# Antibody variants against the cysteine protease Prp

The antibody Fv described here covers a surface built mainly from strands and their adjoining loops, with a helix alongside, on ribosomal processing cysteine protease Prp from Anaerofustis. Charged, polar and hydrophobic residues lie close together on this patch.

Target sequence: MIDISIDIKSDFIETIKLSGHAESNEKGKDLICCSISTLTISLINALTEIAKANIKADISEGFTLIEVNEKDKDKRLKSDILTKSFMLSVKGIEEENPEFIKLNITEE

Starting design: VH: QVQLQESGPGLVKPSQTLSLTCSFSGFSLDDEDIVVGWIRQPSGKGLEWLAHIYHDDSSYYNPSLKSRLTISKDTSKNQVSLKITSVTAADTAVYFCARGPKIGRSLDSWGQGTLVTVSS VL: DIQMTQSTSSLSASVGDRVTITCRASQSINNSLNWYQQKPGKAVKLLIYWADDLESGVPSRFSGSGSGTDYTLTISSLQQEDFATYFCQQFVYDTATFGQGTKLEIK

Folding the sequences together gives this model.
Amino acid sequence: MIDISIDIKSDFIETIKLSGHAESNEKGKDLICCSISTLTISLINALTEIAKANIKADISEGFTLIEVNEKDKDKRLKSDILTKSFMLSVKGIEEENPEFIKLNITEE
Amino acid sequence: QVQLQESGPGLVKPSQTLSLTCSFSGFSLDDEDIVVGWIRQPSGKGLEWLAHIYHDDSSYYNPSLKSRLTISKDTSKNQVSLKITSVTAADTAVYFCARGPKIGRSLDSWGQGTLVTVSS
Amino acid sequence: DIQMTQSTSSLSASVGDRVTITCRASQSINNSLNWYQQKPGKAVKLLIYWADDLESGVPSRFSGSGSGTDYTLTISSLQQEDFATYFCQQFVYDTATFGQGTKLEIK
Repeated sequence: MIDISIDIKSDFIETIKLSGHAESNEKGKDLICCSISTLTISLINALTEIAKANIKADISEGFTLIEVNEKDKDKRLKSDILTKSFMLSVKGIEEENPEFIKLNITEE
Repeated sequence: QVQLQESGPGLVKPSQTLSLTCSFSGFSLDDEDIVVGWIRQPSGKGLEWLAHIYHDDSSYYNPSLKSRLTISKDTSKNQVSLKITSVTAADTAVYFCARGPKIGRSLDSWGQGTLVTVSS
Repeated sequence: DIQMTQSTSSLSASVGDRVTITCRASQSINNSLNWYQQKPGKAVKLLIYWADDLESGVPSRFSGSGSGTDYTLTISSLQQEDFATYFCQQFVYDTATFGQGTKLEIK
């Protein structure tokens, strides 16, 4: 089970946390783990190289933290587009694979 | 209050195995949000990270020393141990244990350190 | 792997001075960086975590900044008790690499 937690404050995604592993003995192996890892790394690279945002990221085996608290309005808007694209993608994967992914969204 | 204390042999001969113990209080290694690590400092030199361990025995090592290092824990005794095989004079240092949060690994509590000398 | 360089090994300053200590990573580390203070005979003390977050109990004259590969620790008005060696540490991918240290000496 991969637990994905997304915290939204004032309509902006501020924090994304991932923990756990998808276990699969099925055909296709760990396609879900690969998909989530690819989306996560892609998000971090896009935030830093495209939005030029100053982020906090801790990528470790079995857990990942991404925190975006950008003050520049232009970079903040770009970062929000990227993080919401990530959220949309993981929602779709969760809908197709609820036994492997649990998505929790907290709004303030 | 969080406290950590290192203990070790003081003097070790070359080629032997160095064994260190970190005894701590004020937290538990059953806490999945905690990491404990080992850091050393040769006299007059900088800090060198050696290894760290999590509640589930997941362990990570300095790549340049990985083949010689083993970190382990005994949660019931509130202890973390480090072994370094095949020691040389280059392993002479003050050895620290420290703890911090799993995420960010900001080592917010350190022991006072224990000196280990490798001498023939 | 990621190397951390503190190009200045020793720095002299007077009480009241603004002091800046630099740390450079061999690749971008996305603020995965902590700062520590070491004084002779004292336990190592965490000052700054996540590049710019001040640890509880640390005086507000200490601050961290930077992004990508370049990070700084600033002491806005140096005090006599700030005589120490300062280390940066990265924590990317379950690793922990320290810089060589910068010894701050009071003139």

Every structure here is predicted, and each outcome comes from scoring its interface rather than from measurement. HC and LC mark the antibody's heavy and light chains, and numbering runs sequentially along each chain instead of following an antibody scheme. Each round makes one mutation in the best design so far and is compared with that design.

## 1. HC G104Y

Q: What happens when HC Gly104, in CDR-H3, becomes tyrosine?

A: The variant is inferior by the score, so the starting design stays. The glycine backbone hydrogen-bonds to target Asp58, whereas the tyrosine variant cannot be placed reliably. A large ring may not fit where the loop comes this close to the target.

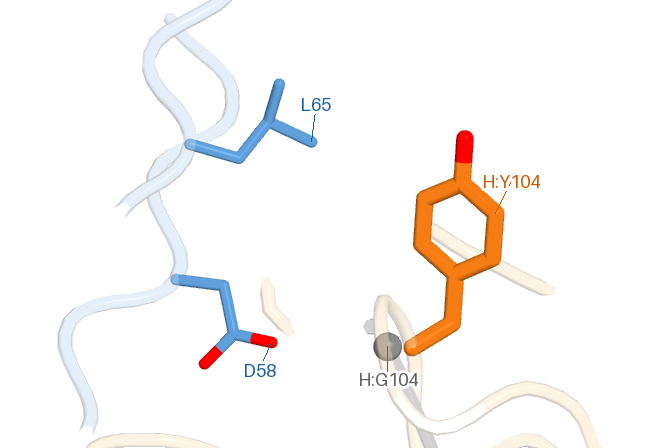
HC G104Y is overlaid on the earlier pose near target Asp58 and Leu65, with the old residue gray, the new one orange and target residues blue. Dashes in these pictures mark polar contacts in a single prediction; the text follows the consensus of the predictions, so the two can differ.

## 2. HC Y60T

Q: How does threonine compare with HC Tyr60 in CDR-H2?

A: By the score it is inferior, and tyrosine remains. Tyrosine hydrogen-bonds to target Glu61. Threonine also has a hydroxyl but may be too short to reach, although its predicted placement is too uncertain to confirm this.

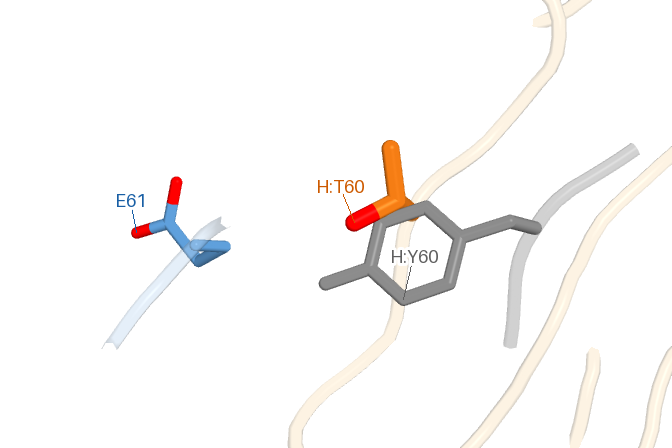
HC Y60T is shown beside target Glu61.

## 3. HC unchanged, LC N30S

Q: What does serine do in place of LC Asn30 in CDR-L1?

A: It gives an inferior score and is dropped. Asparagine rests against target Ile55, while the serine variant has no dependable pose. Shortening the side chain plausibly takes away useful packing.

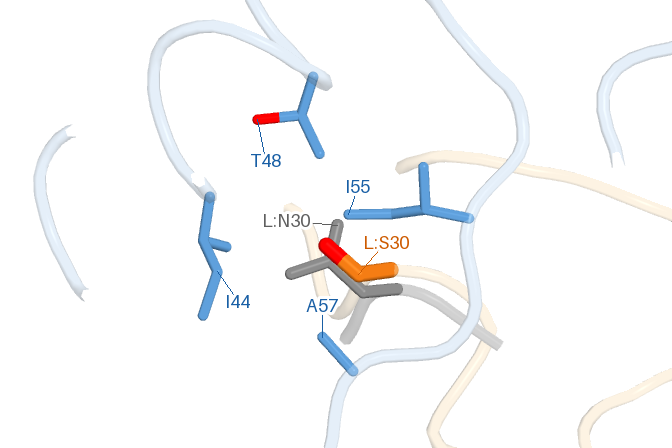
LC N30S appears with target Ile44, Thr48, Ile55 and Ala57.

## 4. HC R105H

Q: How does the design respond to histidine at HC Arg105 in CDR-H3?

A: The score rates it inferior, so arginine is kept. Arginine forms a salt bridge with target Asp58 and a hydrogen bond to target Ser60. The new contacts are uncertain, but histidine, shorter and mostly uncharged, probably cannot reproduce that pairing.

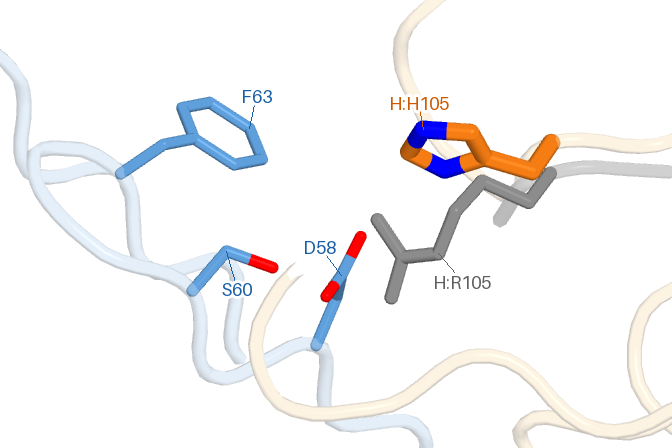
HC R105H is drawn with target Asp58, Ser60 and Phe63.

## 5. LC F91R

Q: What follows from changing LC Phe91, in CDR-L3, to arginine?

A: The result is inferior by the score and is set aside. Phenylalanine lies against target Asp58. A positive charge might seem suited to that neighbour, yet the prediction finds no trustworthy arrangement. The aspartate already pairs with HC Arg105, so shape may matter more here than added charge.

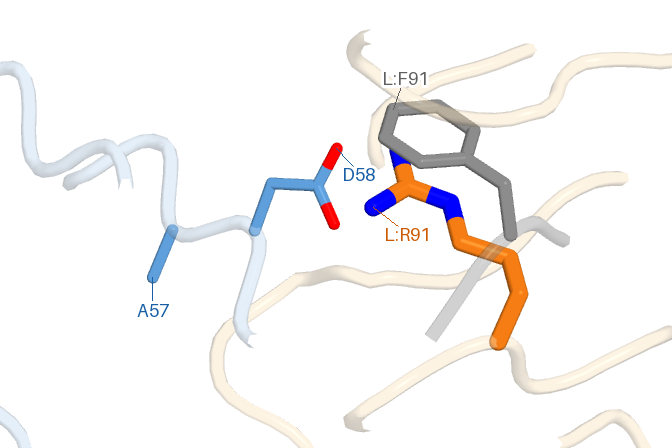
LC F91R is shown near target Ala57 and Asp58.

## 6. LC S32I

Q: How does isoleucine fare in place of LC Ser32 in CDR-L1?

A: It scores as inferior, leaving serine in place. Serine hydrogen-bonds to the backbone of target Ala57, and with isoleucine the pose becomes uncertain. A bulky, branched side chain may crowd the target strand.

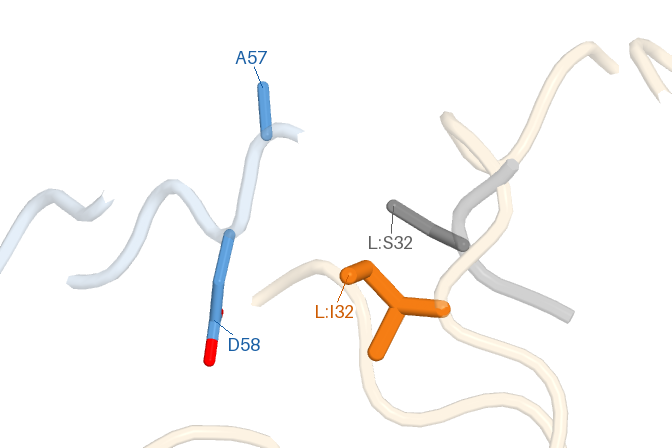
LC S32I appears beside target Ala57 and Asp58.

## 7. LC F91W

Q: What is the effect of tryptophan at LC Phe91?

A: The mutation is inferior by the score and is not kept. Phenylalanine's contact with target Asp58 gives way to an unreliable model. Since arginine and tryptophan differ chemically but both extend farther than phenylalanine, limited room is a reasonable inference.

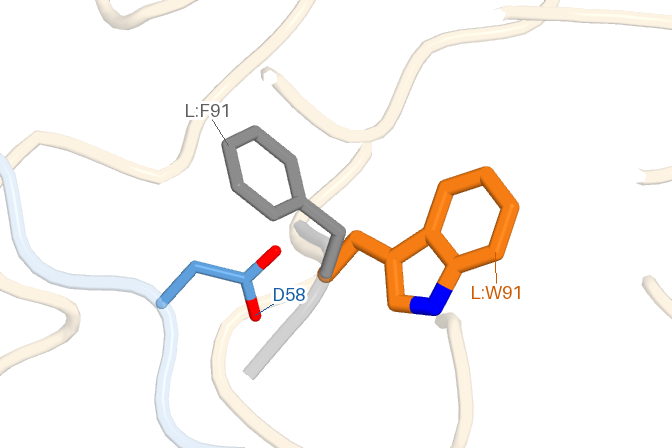
LC F91W is overlaid on the earlier pose next to target Asp58.

## 8. HC R105L

Q: What happens when leucine replaces HC Arg105?

A: Its score is inferior, and the starting design is still the best design so far. Leucine has no well-defined placement, and its side chain can supply neither the salt bridge to target Asp58 nor the hydrogen bond to target Ser60. Together with histidine, it suggests that this position needs reach and positive charge.

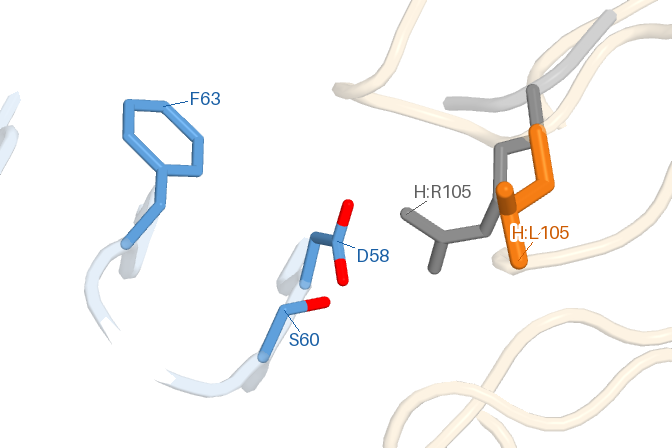
HC R105L is shown with target Asp58, Ser60 and Phe63.

## 9. LC V92Q

Q: How does glutamine compare with LC Val92 in CDR-L3?

A: It is far superior by the score and is carried forward. Valine makes no consistent target contact, whereas glutamine hydrogen-bonds to the backbone of target Ala57 and Ile59. Its amide can both donate and accept hydrogen bonds, which likely suits the exposed strand backbone. Elsewhere, LC Asn31 now leans on target Lys56, and LC Asp94 comes near the like-charged target Glu61.

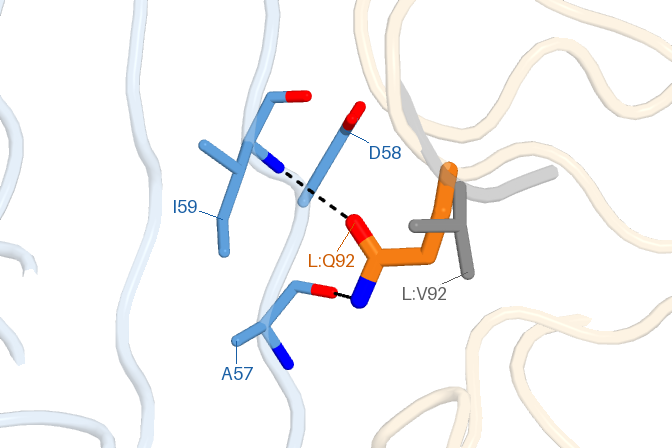
LC V92Q is drawn alongside target Ala57, Asp58 and Ile59.

## 10. LC D52Y

Q: What does tyrosine do in place of LC Asp52 in CDR-L2?

A: It makes the design inferior by the score, so aspartate stays. A salt bridge with target Lys56 is exchanged for a glancing contact with target Asn54. LC Asn30 also loses its packing on target Ile55 and a backbone hydrogen bond with target Ala57, while LC Asn31 stops leaning on the lysine. The charge pair may therefore help seat neighbouring CDR-L1.

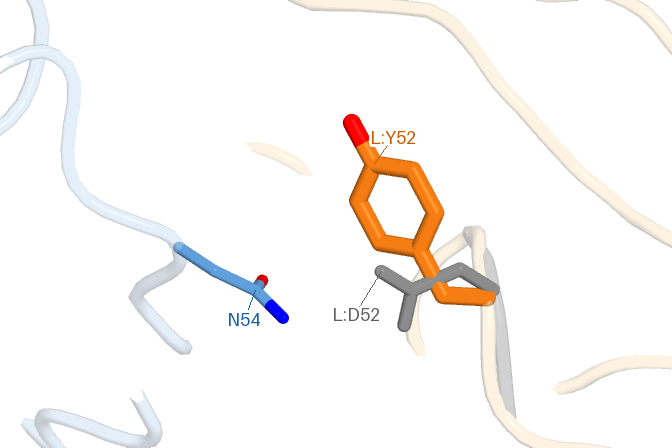
LC D52Y appears near target Asn54, with the old binder overlaid on the new pose.

## 11. LC S32A

Q: How does the design respond to alanine at LC Ser32?

A: The variant is superior by the score and becomes the best design so far. Serine's hydrogen bond to the backbone of target Ala57 disappears, and alanine only grazes that residue. Meanwhile, the backbone of framework residue LC Gly66 gains a hydrogen bond to target Asn54. Given the isoleucine result, smallness seems to matter more here than the hydroxyl.

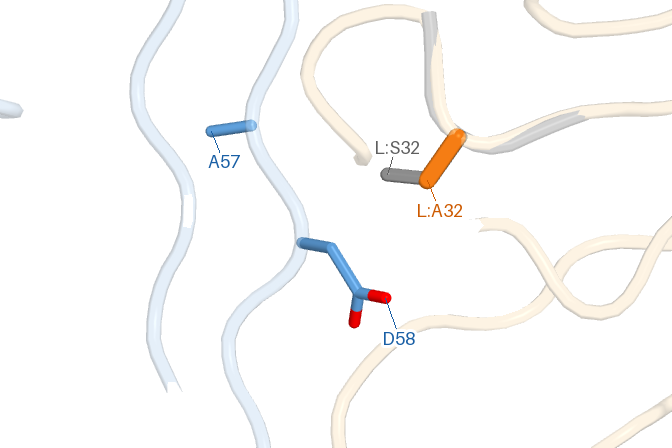
LC S32A is shown beside target Ala57 and Asp58.

## 12. LC N30Y

Q: What follows from changing LC Asn30 to tyrosine?

A: The score is superior, and the mutation is kept. Like asparagine, tyrosine touches target Ile55 and Ala57 and pairs backbone to backbone with the latter. It also reaches target Ile59 and the helix residues Ile44 and Thr48. Covering this largely hydrophobic patch apparently outweighs the loss of the hydrogen bond between HC Gly104 and target Asp58.

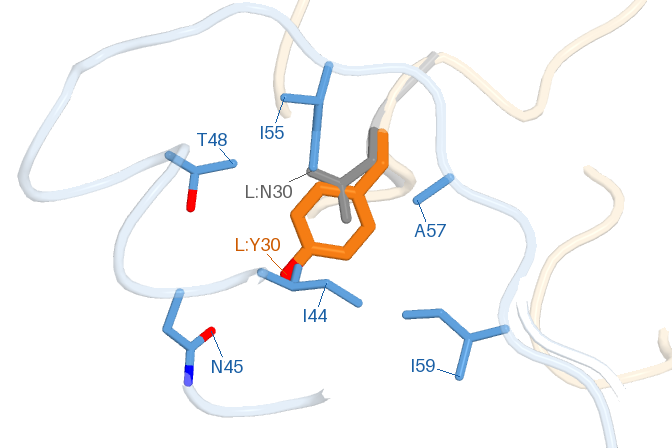
LC N30Y is drawn among target Ile44, Asn45, Thr48, Ile55, Ala57 and Ile59.

## 13. HC I103H

Q: How does histidine fare in place of HC Ile103 in CDR-H3?

A: The two are about level by the score, and isoleucine is retained. Either side chain sits against target Phe63, which suggests that this contact tolerates different shapes and polarities.

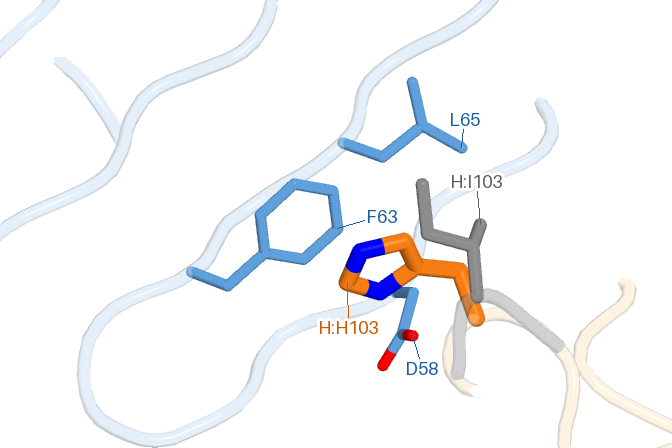
HC I103H appears with target Asp58, Phe63 and Leu65.

## 14. LC D94G

Q: What is the effect of glycine at LC Asp94 in CDR-L3?

A: The score is essentially unchanged, so aspartate remains. Aspartate touches target Ser60 and Glu61 and hydrogen-bonds to the glutamate's backbone, but sits near its negative charge. Glycine instead makes a backbone hydrogen bond to target Ser60. HC Tyr60 gains a hydrogen bond to the backbone of target Glu61, while HC Arg105 loses its bond to target Ser60. These gains and losses may cancel.

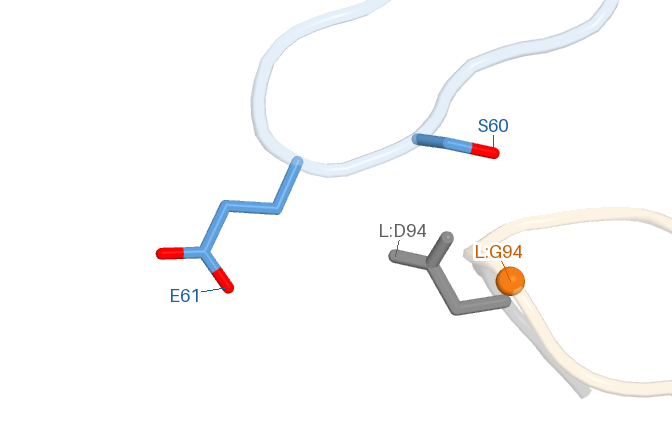
LC D94G is shown next to target Ser60 and Glu61.

## 15. HC Y60N

Q: What happens when asparagine replaces HC Tyr60?

A: The variant is comparable by the score and is not adopted. By now tyrosine only brushes target Glu61, and asparagine makes no lasting contact. In round 2 the tyrosine had a hydrogen bond to lose, which may explain why replacing it is costly there but not here.

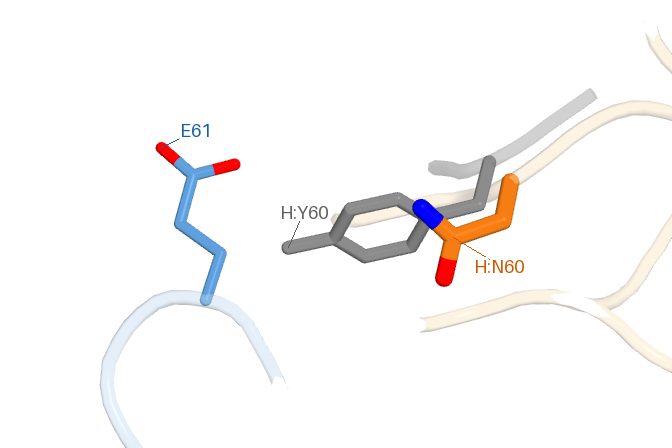
HC Y60N is drawn with target Glu61.

## 16. LC Y93V

Q: How does valine compare with LC Tyr93 in CDR-L3?

A: Valine is inferior by the score, so tyrosine stays. The backbone hydrogen bond with target Ile59 survives, but the packing against that residue is lost. A new hydrogen bond from the LC Asp94 backbone to target Ser60 does not appear to compensate, suggesting that the ring's hydrophobic contact matters.

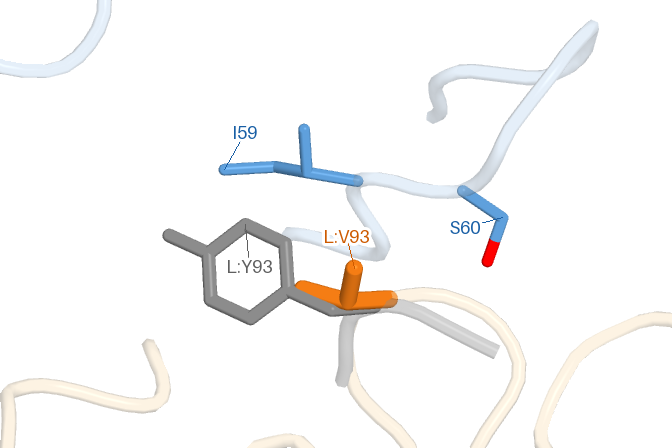
LC Y93V appears beside target Ile59 and Ser60.

## 17. LC Q92V

Q: What does returning LC Gln92 to valine do in the current design?

A: It yields an inferior score, and glutamine is retained. Glutamine's hydrogen bonds to the backbone of target Ala57 and Ile59 give way to packing and a backbone bond with Ile59 alone. LC Phe91 also loses contact with target Asp58, and LC Tyr93 loses its backbone bond with target Ile59. As in round 9, the amide seems to hold CDR-L3 along the strand.

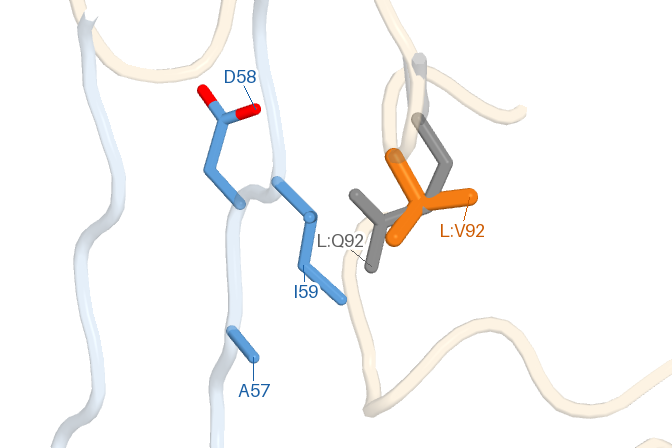
LC Q92V is shown with target Ala57, Asp58 and Ile59.

## 18. LC A32H

Q: How does the design respond to histidine at LC Ala32?

A: It is far inferior by the score, and alanine stays. Alanine lightly touches target Ala57, whereas the histidine variant cannot be positioned with confidence. Crowding is the likely cause, since both larger residues tried here fare worse than the small ones they replace.

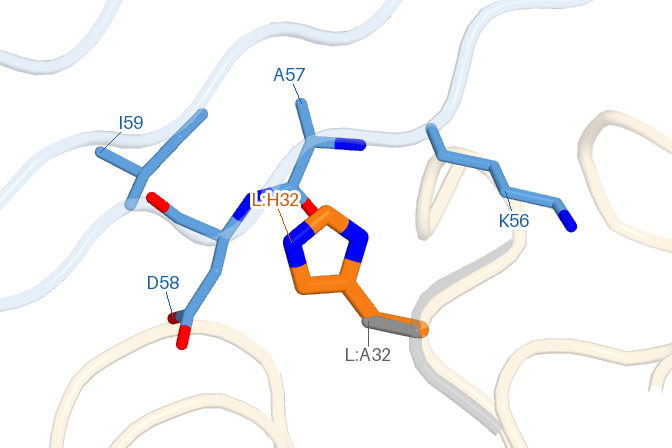
LC A32H is overlaid on the earlier pose near target Lys56, Ala57, Asp58 and Ile59.

## The final design and what the target wants

The best design overall carries LC V92Q, LC S32A and LC N30Y. It is far superior to the start by the score, and its interface is predicted with confidence.

Final design: VH: QVQLQESGPGLVKPSQTLSLTCSFSGFSLDDEDIVVGWIRQPSGKGLEWLAHIYHDDSSYYNPSLKSRLTISKDTSKNQVSLKITSVTAADTAVYFCARGPKIGRSLDSWGQGTLVTVSS VL: DIQMTQSTSSLSASVGDRVTITCRASQSIYNALNWYQQKPGKAVKLLIYWADDLESGVPSRFSGSGSGTDYTLTISSLQQEDFATYFCQQFQYDTATFGQGTKLEIK

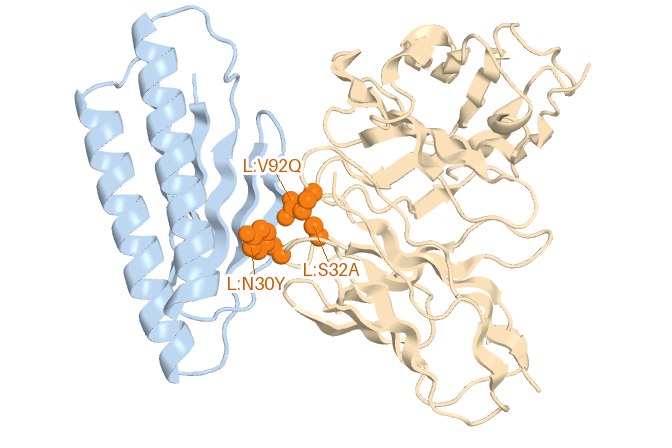
The whole final complex shows the target in pale blue and the binder in pale orange, with side chains that differ from the start as orange spheres.

The predictions favor a binder that follows the target's backbone from Ile55 to Ile59, mostly with its light chain. Glutamine at LC 92 supplies hydrogen bonds to that backbone. Aromatic side chains at LC 30 and LC 93 cover target Ile59, with the former extending to the helix. LC 32 does best when small, and alanine leads the residues tried. At LC 91, phenylalanine is preferred to arginine or tryptophan.

The models also favor matching the strand's charges, with aspartate at LC 52 facing target Lys56 and arginine at HC 105 facing target Asp58. LC Asn31, Trp50 and Asp53 make further contacts, though no round tests them. HC 103, LC 94 and, in the final background, HC 60 tolerate the replacements tried.

For predicted binding, the changes to avoid are adding bulk at LC 32, LC 91 or HC 104, trimming the side chains at LC 30, LC 92 or LC 93, and removing the salt bridges made by LC Asp52 and HC Arg105.